Engineer: A phenylalanine on a helix, among hydrophobic and charged neighbours, marks this site on a Sterolibacteriaceae thioesterase. The binder is a nanobody, numbered sequentially along its chain.

The target is: MFGQPFQFAISRQLSTLPTVPMKFDPRRLAAGAYPFAMTVEPRFADMDIVKHINNLAVAEYYEEARVRFLMEVLGEDFLFRAREFRLLVARASYDYLHEARYPTPLEVRAGIARLGRSSFDLAMALFQDERCIGLADVVKVHLVAGKPAPLPAELRAQLESRALRLAPTG

The starting binder is: QLQLVESGGGLVQAGGSLRLSCTASGSTFIMGWFRQGPGKEREFVAYITIRFGRTYYADSVKGRFTISRDNAKNTLYLQMNSLKSEDTAVYYCAALEDANDLGAVWGKGTRVTVSS

Here is the predicted structure of the unmutated complex.
Amino acid sequence: MFGQPFQFAISRQLSTLPTVPMKFDPRRLAAGAYPFAMTVEPRFADMDIVKHINNLAVAEYYEEARVRFLMEVLGEDFLFRAREFRLLVARASYDYLHEARYPTPLEVRAGIARLGRSSFDLAMALFQDERCIGLADVVKVHLVAGKPAPLPAELRAQLESRALRLAPTG
Amino acid sequence: QLQLVESGGGLVQAGGSLRLSCTASGSTFIMGWFRQGPGKEREFVAYITIRFGRTYYADSVKGRFTISRDNAKNTLYLQMNSLKSEDTAVYYCAALEDANDLGAVWGKGTRVTVSS
Repeated sequence: MFGQPFQFAISRQLSTLPTVPMKFDPRRLAAGAYPFAMTVEPRFADMDIVKHINNLAVAEYYEEARVRFLMEVLGEDFLFRAREFRLLVARASYDYLHEARYPTPLEVRAGIARLGRSSFDLAMALFQDERCIGLADVVKVHLVAGKPAPLPAELRAQLESRALRLAPTG
Repeated sequence: QLQLVESGGGLVQAGGSLRLSCTASGSTFIMGWFRQGPGKEREFVAYITIRFGRTYYADSVKGRFTISRDNAKNTLYLQMNSLKSEDTAVYYCAALEDANDLGAVWGKGTRVTVSS
């Protein structure tokens, strides 16, 4: 199966090469899989010299959406809890499927892919012109006094209610 | 260590205006204002995202308060108009330094008193 090329930014110019296999669930490409969405208006300063939105700017879009999502999950007060409550990014990965273009608005979508005892996986996707152009995955770890600690029950419940909505496989 | 210093609090008559400032000693990802009135729990007022400048307000202050930031001066502002006695509180600046580690830093607060 050669689904849409999910090559990095140069894949369209190298169509004679074999498609690189992608290791993600293709249901992740559907906007309806995600319970959260945030519109992004790209800035002129986000472009690189070849007039595409650069990957650092794209990473920043995901960062703001991630924090906005957690504010929605926990309310504004969660960001301003005591210093000993922290949610650390332990790992982040990005798949760039198609180039992002200025000035067309983008949409970052998010949902919970996995809940562990002290961690959770945040799944994100970037859309432009109603097409998924990228995916991001972030592992967050709950820390108390600098050490991993169980997710508080209220946080766990709110995260569970924001799980990805993947279509049934058949 | 990131430090936040508030200023601009004071006594003001109902219907009046006041502008609060908060200067950060280092980089911030999100900055915001919270307040705590006499005998009340701390409540959210407003925040702004630093990179994209998105603003969010508590319903009780929408249309009366404006949050803004001067990135060159690393300073957060809260313009408070049409003040009411219910706005009397200690106002706290808060910030997140980094999107990858969501632990907040707080200022010591500045007092606002709205007289009738």

Analyst: All the structures and binding effects here are computed rather than measured, so they may be mistaken.

Engineer: I'm deciding whether to order A99E+A104V. Does it bind better or worse than the start?

Analyst: Worse, by prediction. Binder A99 rests against target E63. Glutamate there forms salt bridges to target R66 and K140 but puts negative charge beside E63, a possible cost. V104 adds contact with target L79, while binder D101 loses its salt bridge to target R86.

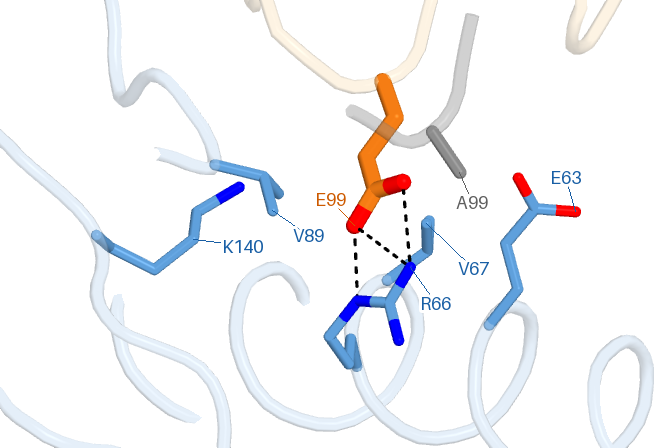
A99E near target E63, R66 and K140, with the old side chain gray, the new orange and target residues blue. These views use one predicted model apiece and draw its polar contacts as dashes; the text counts only contacts that most of the models share.

Engineer: Would F52K+R54L+L102Y make the binder better?

Analyst: Probably not; it is predicted to be worse. K52 pairs with target D46 and E60 but gives up the ring's packing against R43, Y61 and E64. L54 loses arginine's bonds to target T39 and E64, and Y102 loses a backbone hydrogen bond to target L87.

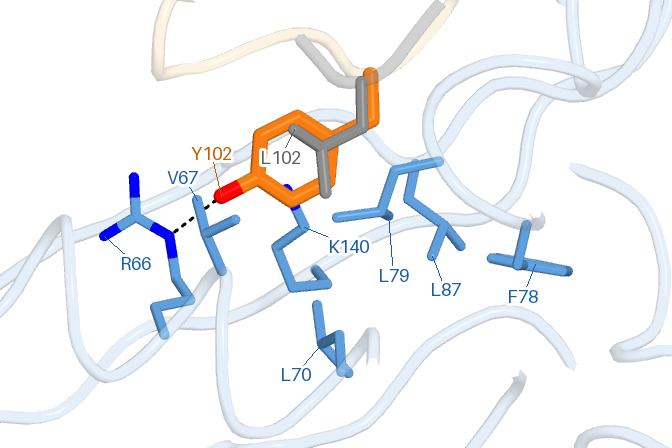
L102Y beside target F78, L79 and L87.

Engineer: Should I30F+R51W+F52Y+L102D count as a gain in binding?

Analyst: No, the predicted loss is large. W51 gives up the salt bridge to target E60, and F30 loses target M71. D102 trades hydrophobic contact with target F78 for a salt bridge to R86. The new hydrogen bonds from binder Y52 apparently cannot compensate.

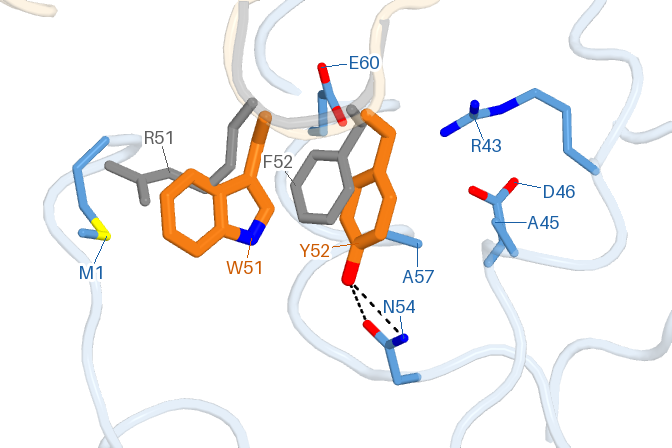
F52Y and R51W near target R43, N54 and E60, with the old binder laid onto the new pose.

Engineer: Does Y47H+R51N+A99V bind better or worse?

Analyst: Worse; predicted binding drops, so the start remains the working design. Binder Y47 holds target R68 and M71, and binder R51 holds target R43 and E60. Their shorter replacements hardly reach those partners. V99 keeps alanine's contacts, so lost reach is the likelier explanation.

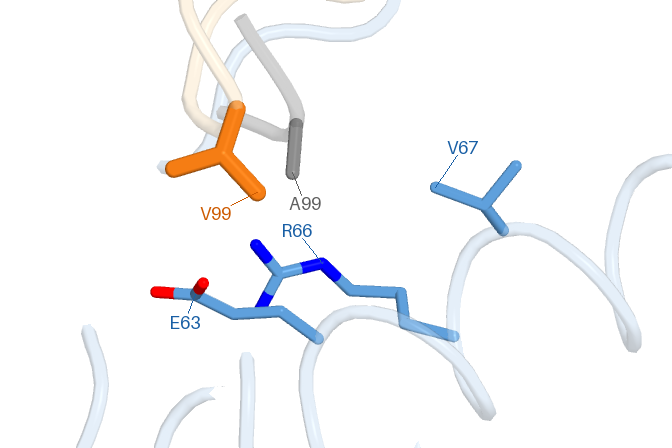
A99V beside target E63, R66 and V67.

Engineer: Would D98N+L102A improve it?

Analyst: Probably, yes. It is predicted to bind better and becomes the working design. Binder position 98 has no stable target contact before or after. A102 touches target L79, replacing leucine's contacts with F78 and L87, and binder Y47 gains target F80. These contacts don't clearly explain the gain.

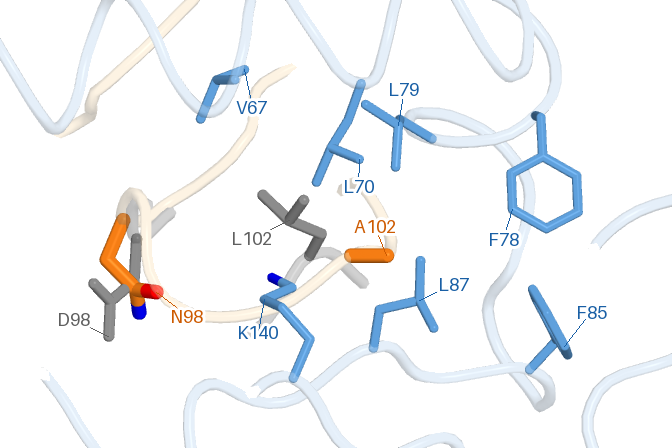
L102A and D98N with target F78, L79 and L87.

Engineer: Is I30T+Y47V a gain-of-binding variant?

Analyst: No, modelled binding falls sharply. Binder I30 lies against target V67 and F80, whereas the smaller, polar threonine only grazes F80. V47 keeps target F80 but loses M71 and the hydrogen bond to R68. Both substitutions plausibly leave the hydrophobic patch less well covered.

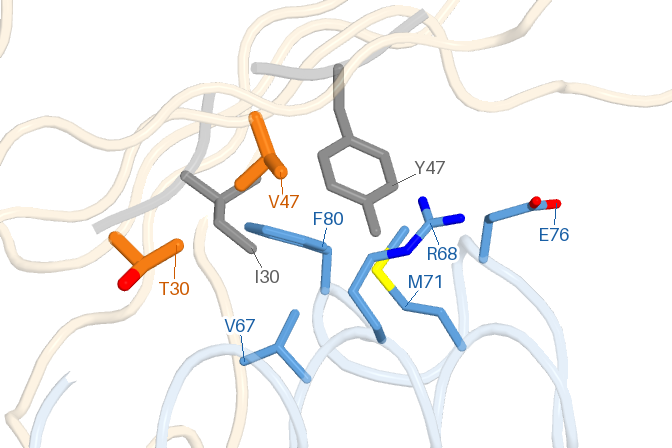
Y47V and I30T near target V67, R68, M71 and F80.

Engineer: If I order R51Y+R54Q+A102I, should I expect better or worse binding?

Analyst: Expect much worse. Y51 still touches target E60 but cannot form a salt bridge. Q54 loses arginine's packing on target M38 and E64 and its hydrogen bond to T39. I102 adds target F78 and F85, which seemingly doesn't offset removing positive charges from an acidic surface.

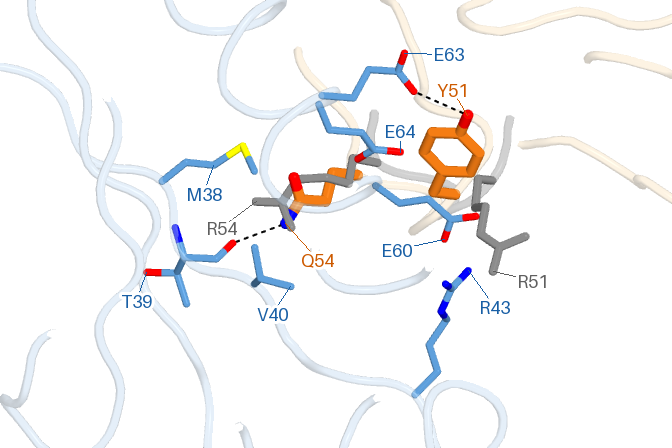
R51Y and R54Q near target T39, E60 and E64.

Engineer: Would F29Y+N100D+G103R help?

Analyst: Probably, yes; predicted binding improves, and all three carry forward. Y29 keeps the ring's packing and adds hydrogen bonds to target E64. D100 forms salt bridges to target R66 and K140, though it sits near E63 and loses a backbone bond to V89. R103 trades glycine's backbone bond with target L79 for packing against R86, despite their like charges. The new polar bonds may outweigh those costs.

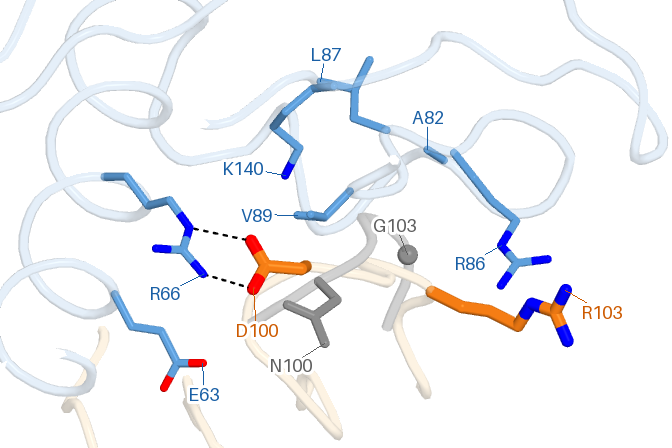
N100D and G103R near target R66, R86 and K140.

Engineer: Does R51E+F52D+D100I gain binding?

Analyst: No, it is predicted to be far worse. No reliable pose emerges, so its contacts are unknown. In the working design, R51 and F52 face target E60, E63 and E64, where acids would probably be repelled. Isoleucine also cannot replace binder D100's salt bridges.

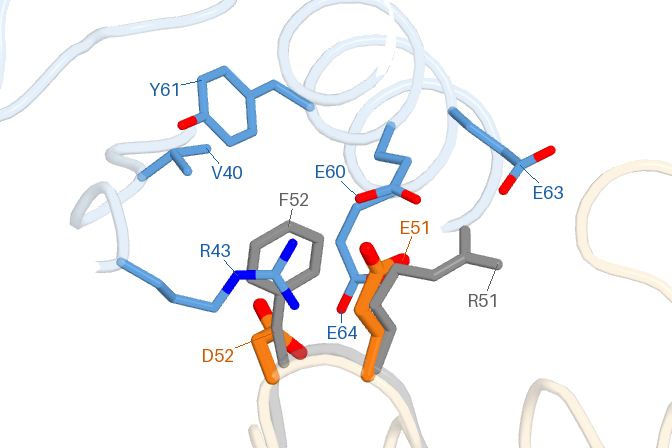
F52D and R51E near target E60, E63 and E64, with the variant laid onto the earlier design's pose.

Engineer: Would I30T+R54F+A104G make it better?

Analyst: Probably not; the prediction is far worse. T30 loosens contact with target F80. F54 lies against target Y61 and E64 but drops the hydrogen bond to T39. G104 exchanges packing on target F80 for a backbone bond. Thinner packing around F80 may contribute.

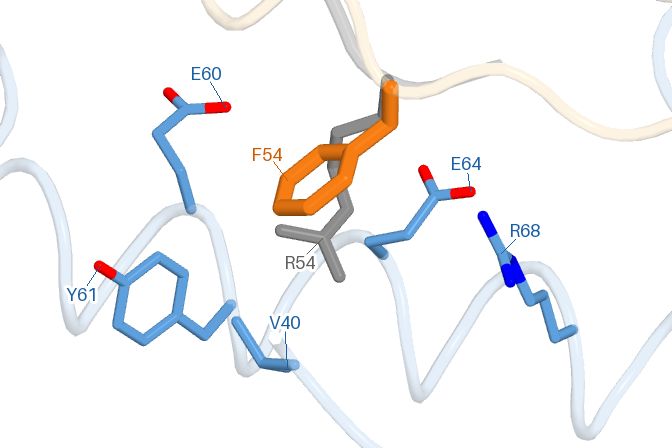
R54F near target Y61, E64 and R68, with the old binder laid onto the new pose.

Engineer: Is F52N+L96V+A99P+A102N better or worse than the working design?

Analyst: Better; computed binding improves, and all four are kept. Where alanine hardly touched, N102 hydrogen-bonds to the backbone of target F78, F85 and L87, a job that suits a small amide. P99 extends contact from target E63 to V67 and L79, and may stiffen its loop. N52 replaces ring packing with a hydrogen bond to target E64, while V96 keeps target L79 and F80. This round doesn't isolate any one substitution.

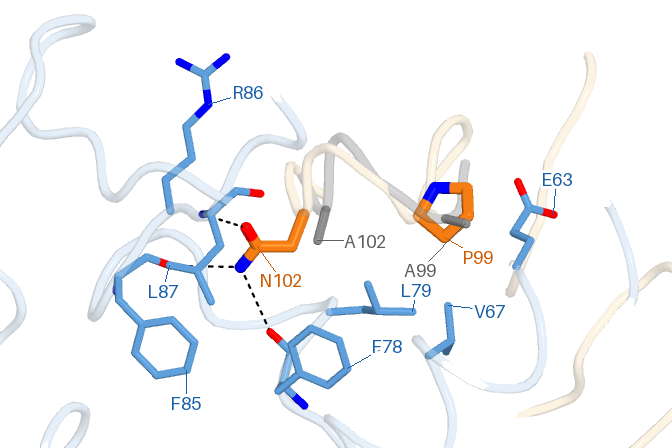
A102N and A99P among target V67, F78, L79, F85 and L87.

Engineer: Should I30M+A95K+N102Y be considered a gain?

Analyst: No, it shows a large predicted loss. Y102 packs more widely but, of asparagine's hydrogen bonds, keeps only the one to target L87. M30 adds target M71, and position 95 stays marginal to target F80. Extra bulk may be a poor exchange for well-placed hydrogen bonds.

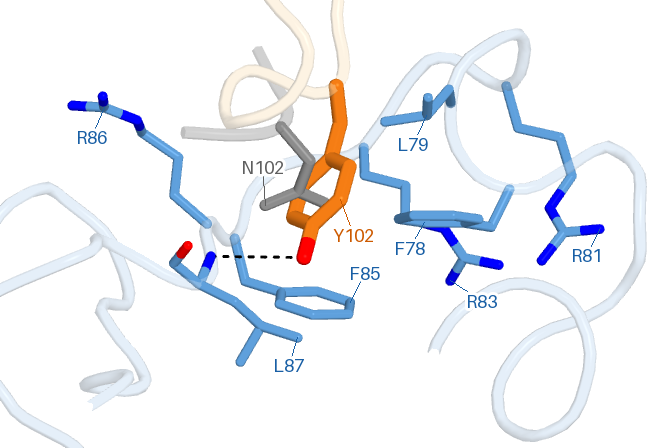
N102Y among target F78, F85 and L87.

Engineer: Would Y29W+Y47R+D101L be an improvement?

Analyst: Probably not; it is modelled as far worse. R47 loses tyrosine's contacts with target E76 and F80 and brings positive charge near target R68. L101 forfeits the salt bridge to target R86 and the packing against L88. W29 keeps the same partners, making it the less likely cause.

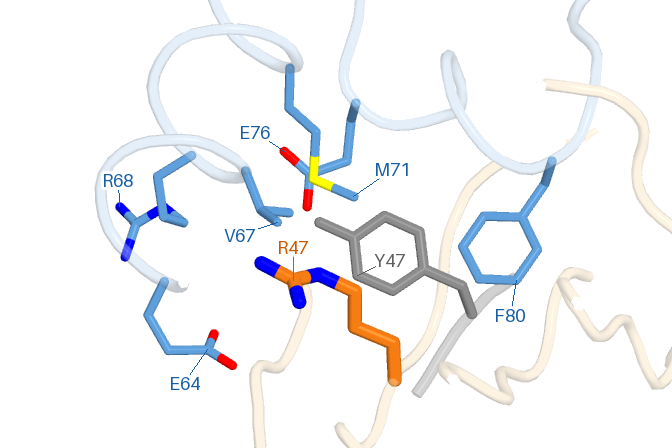
Y47R near target R68, M71, E76 and F80.

Engineer: Which way does I30V+R54S move binding?

Analyst: Sharply down, by prediction. V30, one carbon smaller, keeps target F80 but loses L79. In the working design, binder R54 now forms a salt bridge with target E76, whereas serine makes no lasting contact. Both side chains appear too short.

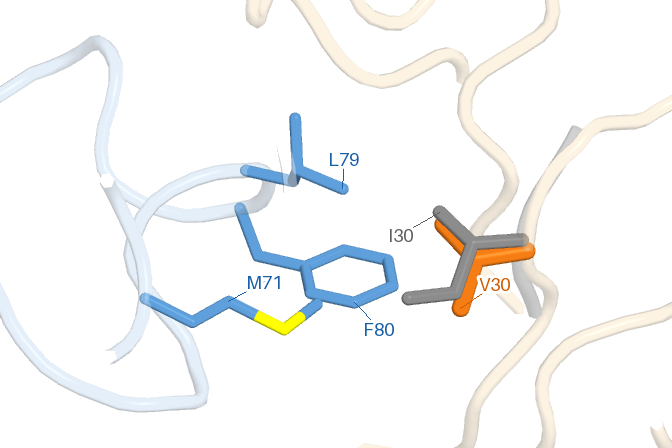
I30V beside target M71, L79 and F80.

Engineer: Does G32V+D101N+R103W count as a gain?

Analyst: No, expected binding drops greatly. V32 gains packing on target F80, and W103 removes a like charge beside target R86 while adding contact with A82. But neutral N101 loses aspartate's hold on target R86 and L88, suggesting that the charge matters.

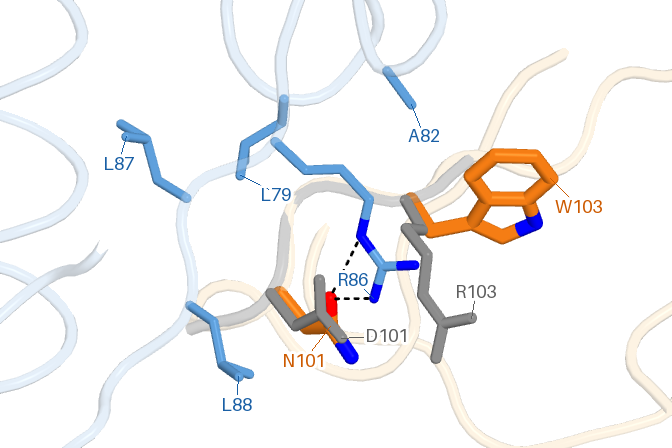
R103W and D101N near target A82, R86 and L88.

Engineer: Would Y29F+D100S+A104I make the binder better?

Analyst: Probably not; it is predicted to be worse, and the pose shifts. S100 keeps the backbone bond to target V89 but loses the salt bridge to R66. F29 moves from target V67 and L79 to E60, E63 and E64. Binder positions 30, 34 and 104 all lose target F80, possibly because isoleucine crowds that region.

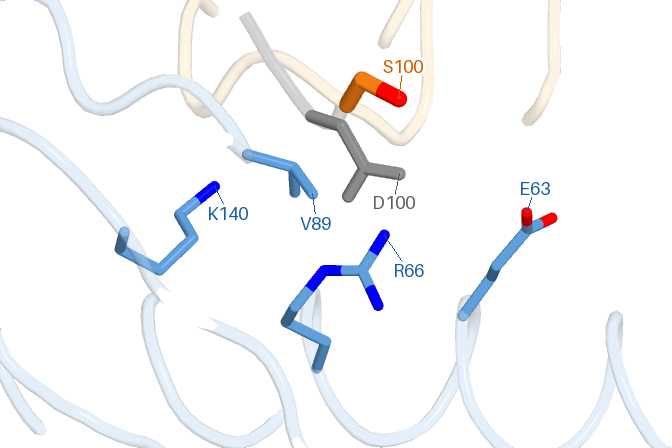
D100S near target E63, R66, V89 and K140.

Engineer: Which design is best overall?

Analyst: The one combining F29Y+F52N+L96V+D98N+A99P+N100D+L102N+G103R. It is predicted to bind far better than the start, with a confidently modelled interface.

Its sequence is: QLQLVESGGGLVQAGGSLRLSCTASGSTYIMGWFRQGPGKEREFVAYITIRNGRTYYADSVKGRFTISRDNAKNTLYLQMNSLKSEDTAVYYCAAVENPDDNRAVWGKGTRVTVSS

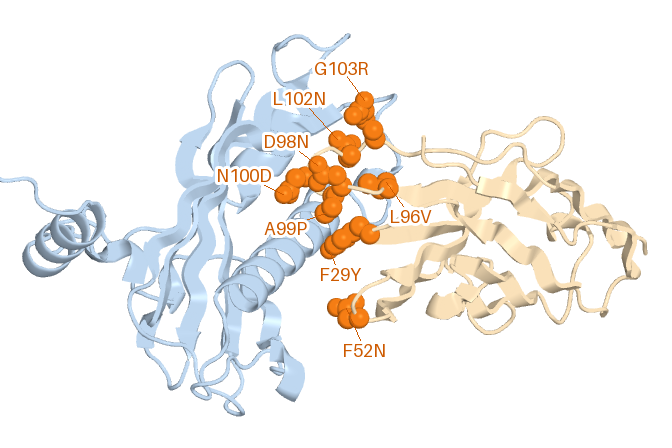
The final complex, with the target pale blue, the binder pale orange and side chains that differ from the start as orange spheres.

Engineer: What does this target want from a binder?

Analyst: The predictions favor close hydrophobic cover of target L79 and F80, supplied by binder Y29, I30, F34, Y47, V96, P99, A104 and W106. Around that patch they favor complementary charges: binder R51 toward target E60 and E64, binder R54 toward target E76, and binder D100 and D101 toward target R66 and R86. At binder 102 they favor a small side chain, especially an amide that reaches the target backbone.

They disfavor acids facing the target's glutamates, bulky residues at binder 102, and removing the charge from binder 51, 54, 100 or 101. Every variant replacing binder I30, Y47 or A104 also fares worse. Since the substitutions always come in groups, each of these preferences remains an inference.